The target is an Hpt domain-containing protein from Roseobacteraceae.

Target sequence: MCRQISRSPLQRLLVAIGGGRDDLDELRSEYLSMAPELVQRLIGAHARGDLETLRITAHELKYNARDFGAEDLADLCEALERRARQGADIDRGELDKIAAAEENARVLLARLDLSDV

Starting binder: SQREKAERLVKEWGEALNNGTVTPELIDEVVDFIKEVLGFTDEQKQQLADAGKDPEDQHIVYLVLKLAQMKVKRQ

Computed backbone of the complex, before any changes:
Amino acid sequence: MCRQISRSPLQRLLVAIGGGRDDLDELRSEYLSMAPELVQRLIGAHARGDLETLRITAHELKYNARDFGAEDLADLCEALERRARQGADIDRGELDKIAAAEENARVLLARLDLSDV
Amino acid sequence: SQREKAERLVKEWGEALNNGTVTPELIDEVVDFIKEVLGFTDEQKQQLADAGKDPEDQHIVYLVLKLAQMKVKRQ
Repeated sequence: MCRQISRSPLQRLLVAIGGGRDDLDELRSEYLSMAPELVQRLIGAHARGDLETLRITAHELKYNARDFGAEDLADLCEALERRARQGADIDRGELDKIAAAEENARVLLARLDLSDV
Repeated sequence: SQREKAERLVKEWGEALNNGTVTPELIDEVVDFIKEVLGFTDEQKQQLADAGKDPEDQHIVYLVLKLAQMKVKRQ
């Protein structure tokens, strides 16, 4: 039972790609590889004070998380994107929450049996 | 080349998503390319075109385009 991965977004993606669960698995594998790298990019951009890279990276992770049903991660990324767009001060604790949410979503999504989608 | 076209379309769609500037012309080009590479039917192509018009679905179109790019890279 995977309560933190919403299946509705995955069902929409499966329809959109033509119903091939092997193709959905390939997109999942791409997400699982990419999401930790995006988190590291957020951390690096924050350390450099690079708000533009921070905003763009948060935006990218937000939409990928939503499409794969990781809604808590997506909400955190949306808040970060908004603060970066506004030029607001962003503390490291916010990035730590995103990193933890990404790791949790990564574990749950990797375990998800795509035949259940 | 088909690989170069995939790379360009992925970049252009991604930029249009970020800026809220997805146009009917870009939608048509992207869905034609997806149909060509993934072998979609006319109905599947139309469903993607409709999704490209809806801001809530535009990132799903991006992922389908990324799938097409992956397929092209393996050729």

Every structure and binding change here comes from a computational model judging predicted interfaces, and none is measured.

What do L17G, K66R and R74Y together do to the starting binder's affinity? They leave it about the same in the prediction. Binder position 17 still grazes target H59. In helix 4, the new arginine forms a salt bridge with target E30, while the tyrosine gives up one with target E26. These effects may offset each other. The starting design remains the template, the best so far, on which each step builds.

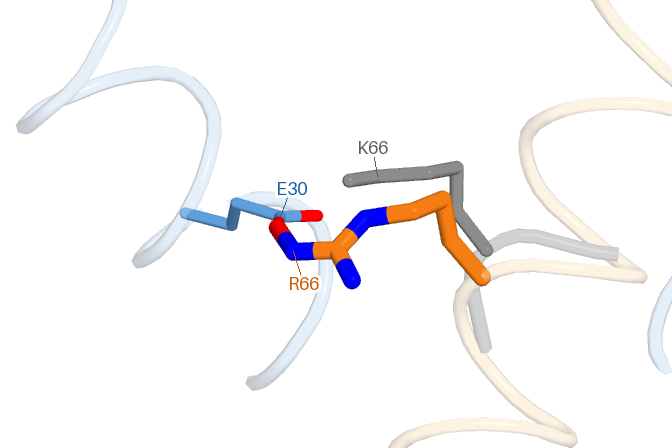
K66R beside target E30, with the old side chain gray, the new one orange and the target blue. The close-ups each come from a single predicted structure, whose polar contacts are dashed; the discussion ignores those that don't recur across predictions.

Which binds more strongly, the M70L variant or the template? Neither; they look equivalent in the model. The helix 4 methionine lies across target E26, L27 and E30, whereas the shorter leucine rests only against E26. The extra reach seems dispensable, and the template stays.

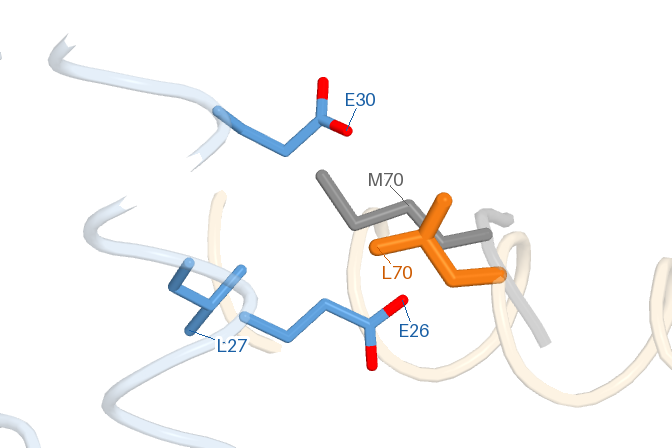
M70L with target E26, L27 and E30.

How do L17F, V64M and K71Q affect engagement with the target? Much weaker engagement is predicted. The binder shifts: its F17 meets target Y63, position 64 moves from target A16 to I17, and its F40 leaves I17. The neutral Q71 also loses the salt bridge to target D23. Added bulk or lost charge could be responsible, and none of the mutations is kept.

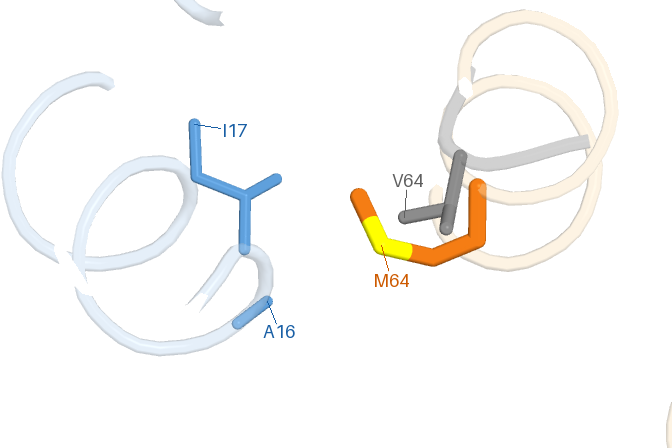
V64M with target A16 and I17.

Does the variant with L17Q, L63N and K71E improve binding? No, the model shows a large regression. Binder Q17 only brushes target Y63. In helix 4, L63 nestles against target L13, D67 and F68; asparagine hydrogen-bonds to D67 but loses F68. E71 cannot pair with the acidic target D23. Lost hydrophobic contact and reversed charge plausibly outweigh new salt bridges elsewhere, though this step cannot separate them. The template stands.

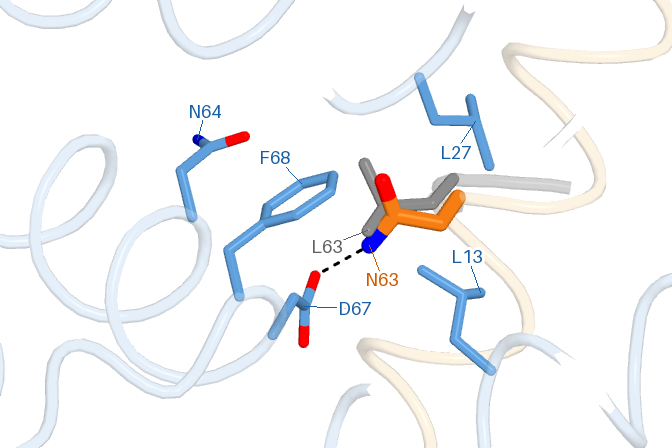
L63N with target L13, L27, N64, D67 and F68.

Is I60Y a gain, a loss or neutral for binding? A large predicted loss. The helix 4 isoleucine lightly touches target R12, L13, A16 and D67. Tyrosine presses against R12 and L13, and binder D57 gains a salt bridge to R12, so the contacts alone do not explain the result. The ring may be too bulky here, and it is dropped.

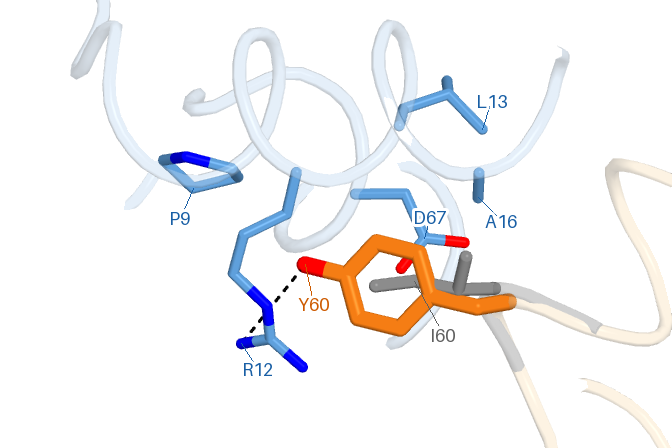
I60Y with target P9, R12, L13, A16 and D67.

What is the binding outcome of H59N in the binder? A predicted improvement. The helix 4 histidine lies against target Y63, N64 and D67 and hydrogen-bonds to D67. Asparagine keeps that bond and the Y63 contact while adding a hydrogen bond to N64, suggesting that a compact amide fits this polar patch better. Binder E56 also engages target Y63, and binder K66 pairs with target E30. This variant becomes the template.

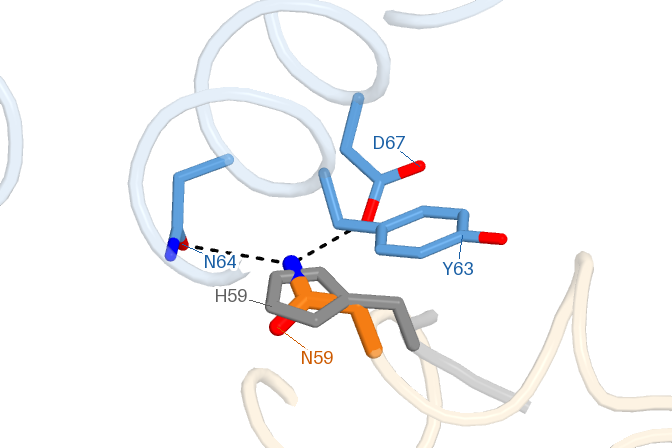
Binder H59N with target Y63, N64 and D67.

What does N18Q do to affinity? It leaves the computed affinity essentially unchanged. Both amides sit against target I56 from helix 1, so the extra length appears to add little. N18 stays.

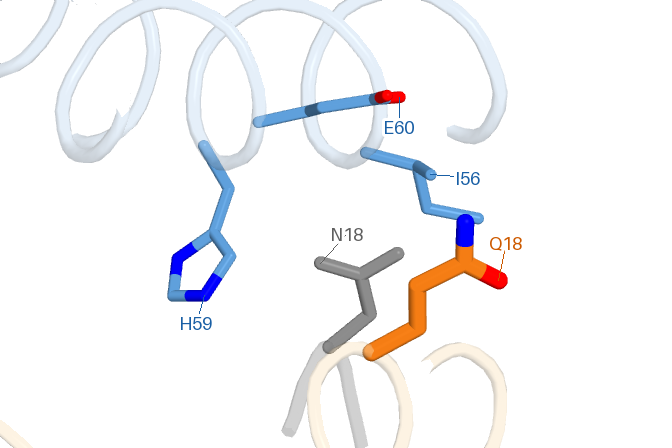
N18Q with target I56, H59 and E60.

How does L67P rank against the template? The template is predicted to bind far more strongly, and is retained. Its leucine rests against target I17 and D23. The model cannot place the variant reliably, so the new contacts are unknown. Proline lacks a backbone amide hydrogen and probably disrupts helix 4, as well as removing the leucine's hydrophobic surface.

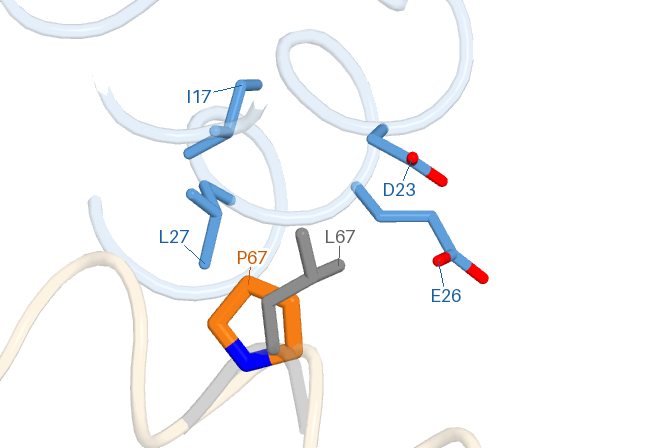
L67P laid onto the template's pose, with target I17, D23, E26 and L27.

What follows for engagement from F40Y, Q44E and V64A? Probably much weaker engagement, according to the model. Binder loop residue 40 keeps its contact with target I17 and adds hydrogen bonds to the backbone of A16 and I17. Position 44 in helix 3 still skims target G18, while A64 loses valine's fit against target A16. Binder E56 and M70 lose some packing too. No single cause is clear, and the set is discarded.

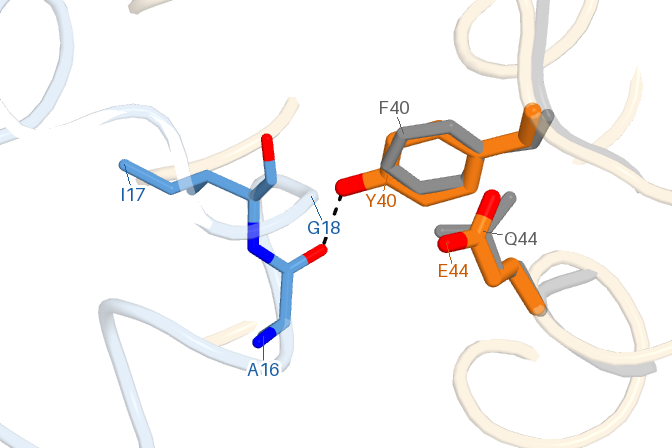
F40Y and Q44E with target A16, I17 and G18.

Is E56K an improvement? No; predicted binding is neither better nor worse. The binder's loop glutamate lies against target Y63, hydrogen-bonds to it and forms a salt bridge with target R66. Lysine merely grazes Y63. These interactions may be worth little because water competes for them. The template keeps E56.

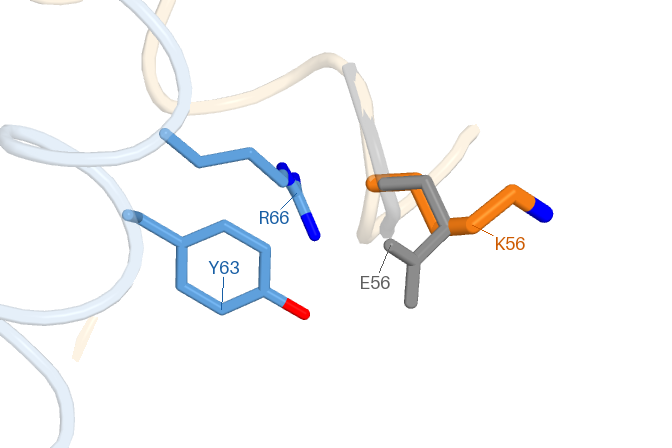
E56K with target Y63 and R66.

Do L17K, N19K and I60L amount to a gain, a loss or neither? A predicted gain. In helix 1, K17 hydrogen-bonds through its backbone to target H59, the formerly idle position 19 reaches target I56, and N18 now bonds to target E60. In helix 4, I60 rests on target L13 and D67; leucine settles against R12, L13 and A16, with a backbone hydrogen bond to D67. It may fill this space without tyrosine's bulk, but the credit cannot be divided. All three mutations enter the template.

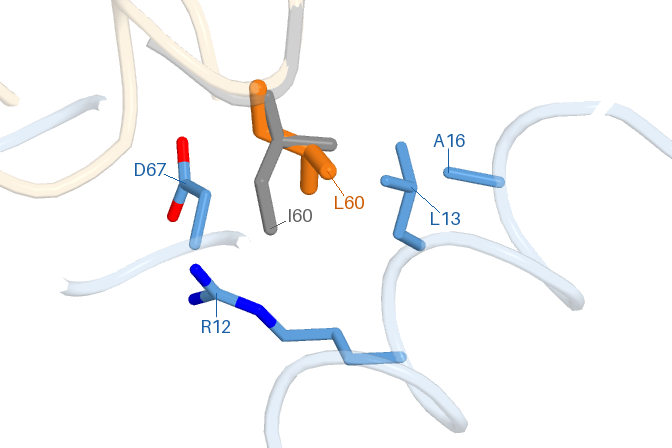
I60L with target R12, L13, A16 and D67.

What is the outcome of N18Q on this new template? No meaningful shift is computed. Glutamine trades asparagine's hydrogen bond to target E60 for contact with target I56, and binder K17 loses its bond to target H59. Helix 1 seems to have comparable ways of resting on the target. N18 remains.

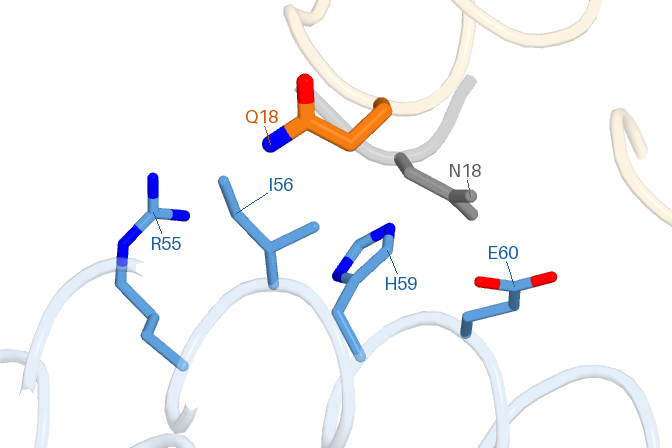
N18Q with target R55, I56, H59 and E60.

What does Q47H do to affinity? The prediction hardly moves. Neither side chain at this helix 3 position makes lasting contact with the target, which probably explains the indifference. The template is unchanged.

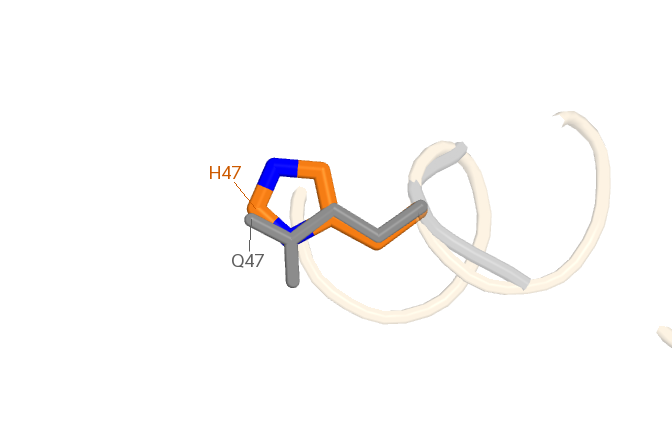
Q47H, with no target residue close enough to draw.

Which binds more strongly, the template or a variant with L67M, K71G and R74E? The template, in the prediction, so it stays. Methionine preserves the contacts with target I17 and D23 and adds L27. However, G71 loses the salt bridge to target D23, E74 puts a negative charge beside its former partner, target E26, and binder F40 leaves target I17. A poorer charge match is a likely cause, and glycine may also loosen helix 4.

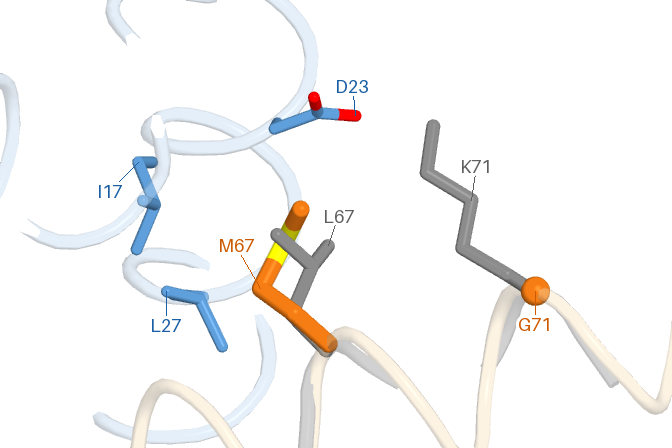
L67M and K71G with target I17, D23 and L27.

What is the consequence of P55G for engagement? Probably no change, the model indicates. Either residue in this binder loop only brushes target Y63, and the added flexibility seems to matter little. P55 stays.

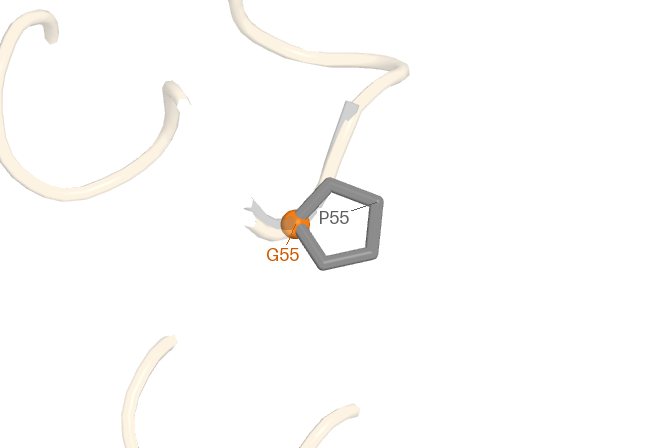
P55G, with no target residue close enough to draw.

Do V64A, M70F and K73M improve binding? No; it is modelled as about the same. In helix 4, A64 withdraws to a light touch on target A16 and I17, F70 covers target E26 and E30 but misses L27, and position 73 stays out of contact. Binder F40 gains contact with target G18, perhaps helping to offset binder D57's lost salt bridge to target R12. Nothing is carried forward.

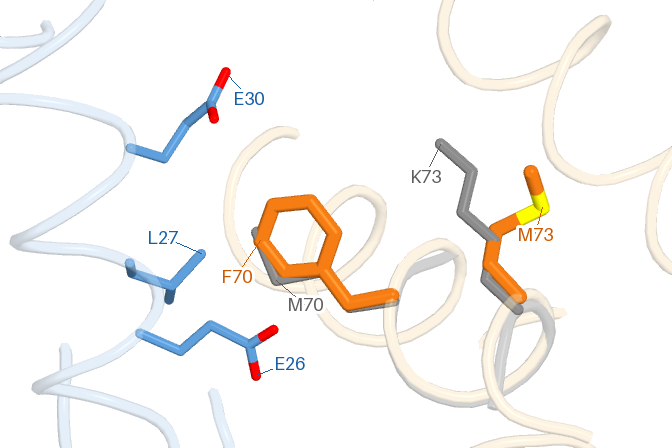
M70F and K73M with target E26, L27 and E30.

Is the combination of D32G, V64A and M70F a gain, a loss or neutral? Neutral, as predicted. Position 32 in helix 2 has no stable target contact before or after, and A64 and F70 behave as in the previous step. With V64A tolerated in both, suspicion for its earlier loss shifts toward F40Y or Q44E, although the template has since changed. The current one is kept.

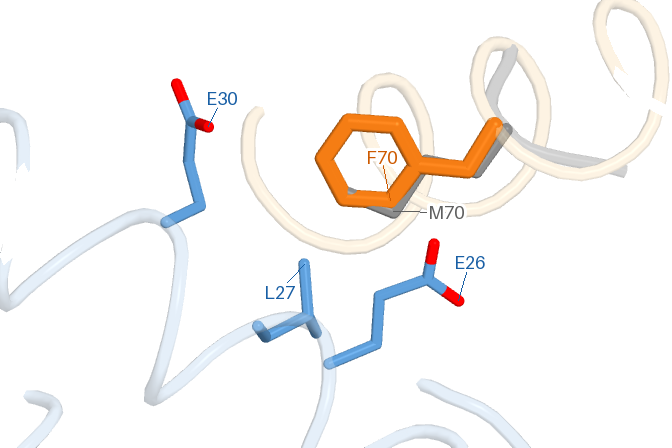
M70F with target E26, L27 and E30.

What is the outcome of M70F alone? No meaningful shift in predicted binding. The ring spans target E26, L27 and E30 just as methionine does, so this site appears to accept varied hydrophobic shapes. M70 stays.

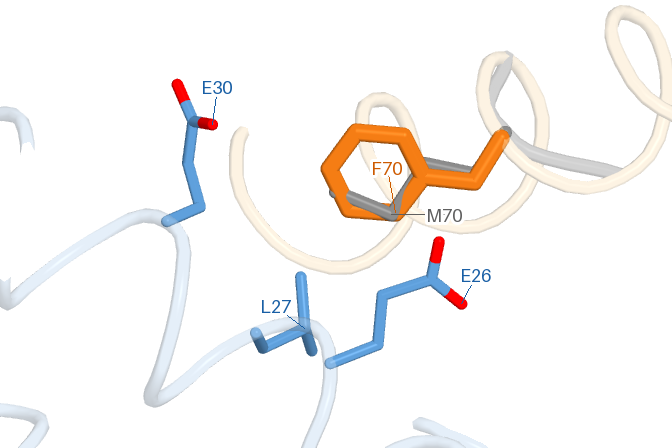
M70F as a single mutation, with target E26, L27 and E30.

The best design overall carries L17K, N19K, H59N and I60L. It is predicted to bind better than the start, with a confidently modelled interface.

Final binder: SQREKAERLVKEWGEAKNKGTVTPELIDEVVDFIKEVLGFTDEQKQQLADAGKDPEDQNLVYLVLKLAQMKVKRQ

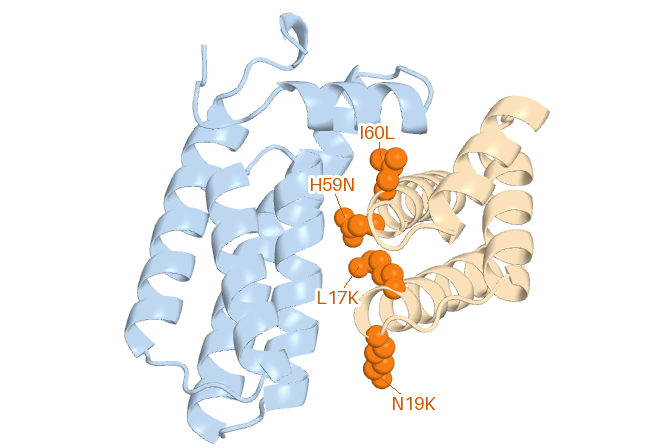
The final complex, with the target pale blue, the binder pale orange and the side chains that differ from the start as orange spheres.

The predictions favor a binder whose intact helix 4 carries most of the interface. Binder position 59 suits a small amide that bonds to target N64 and D67, the only gain traced to a single mutation. Beside it, they favor aliphatic side chains: leucine at 60 against target R12, L13 and A16, at 63 against L13 and F68, and at 67 against I17, which binder F40 also covers. Position 70 accepts methionine, leucine or phenylalanine, and 64 can shrink to alanine in some combinations.

Basic binder residues at 66, 71 and 74 match the target's acidic E30, D23 and E26. Every variant lacking K71 fares worse, though always with other mutations present, while R74 can be lost in at least one combination. In helix 1, the favored design has lysines at 17 and 19, near target H59 and I56, and either amide serves at 18. The predictions argue against tyrosine at binder position 60 and proline at 67 and, less directly, against a polar residue at 63 or acidic residues facing target D23 and E26.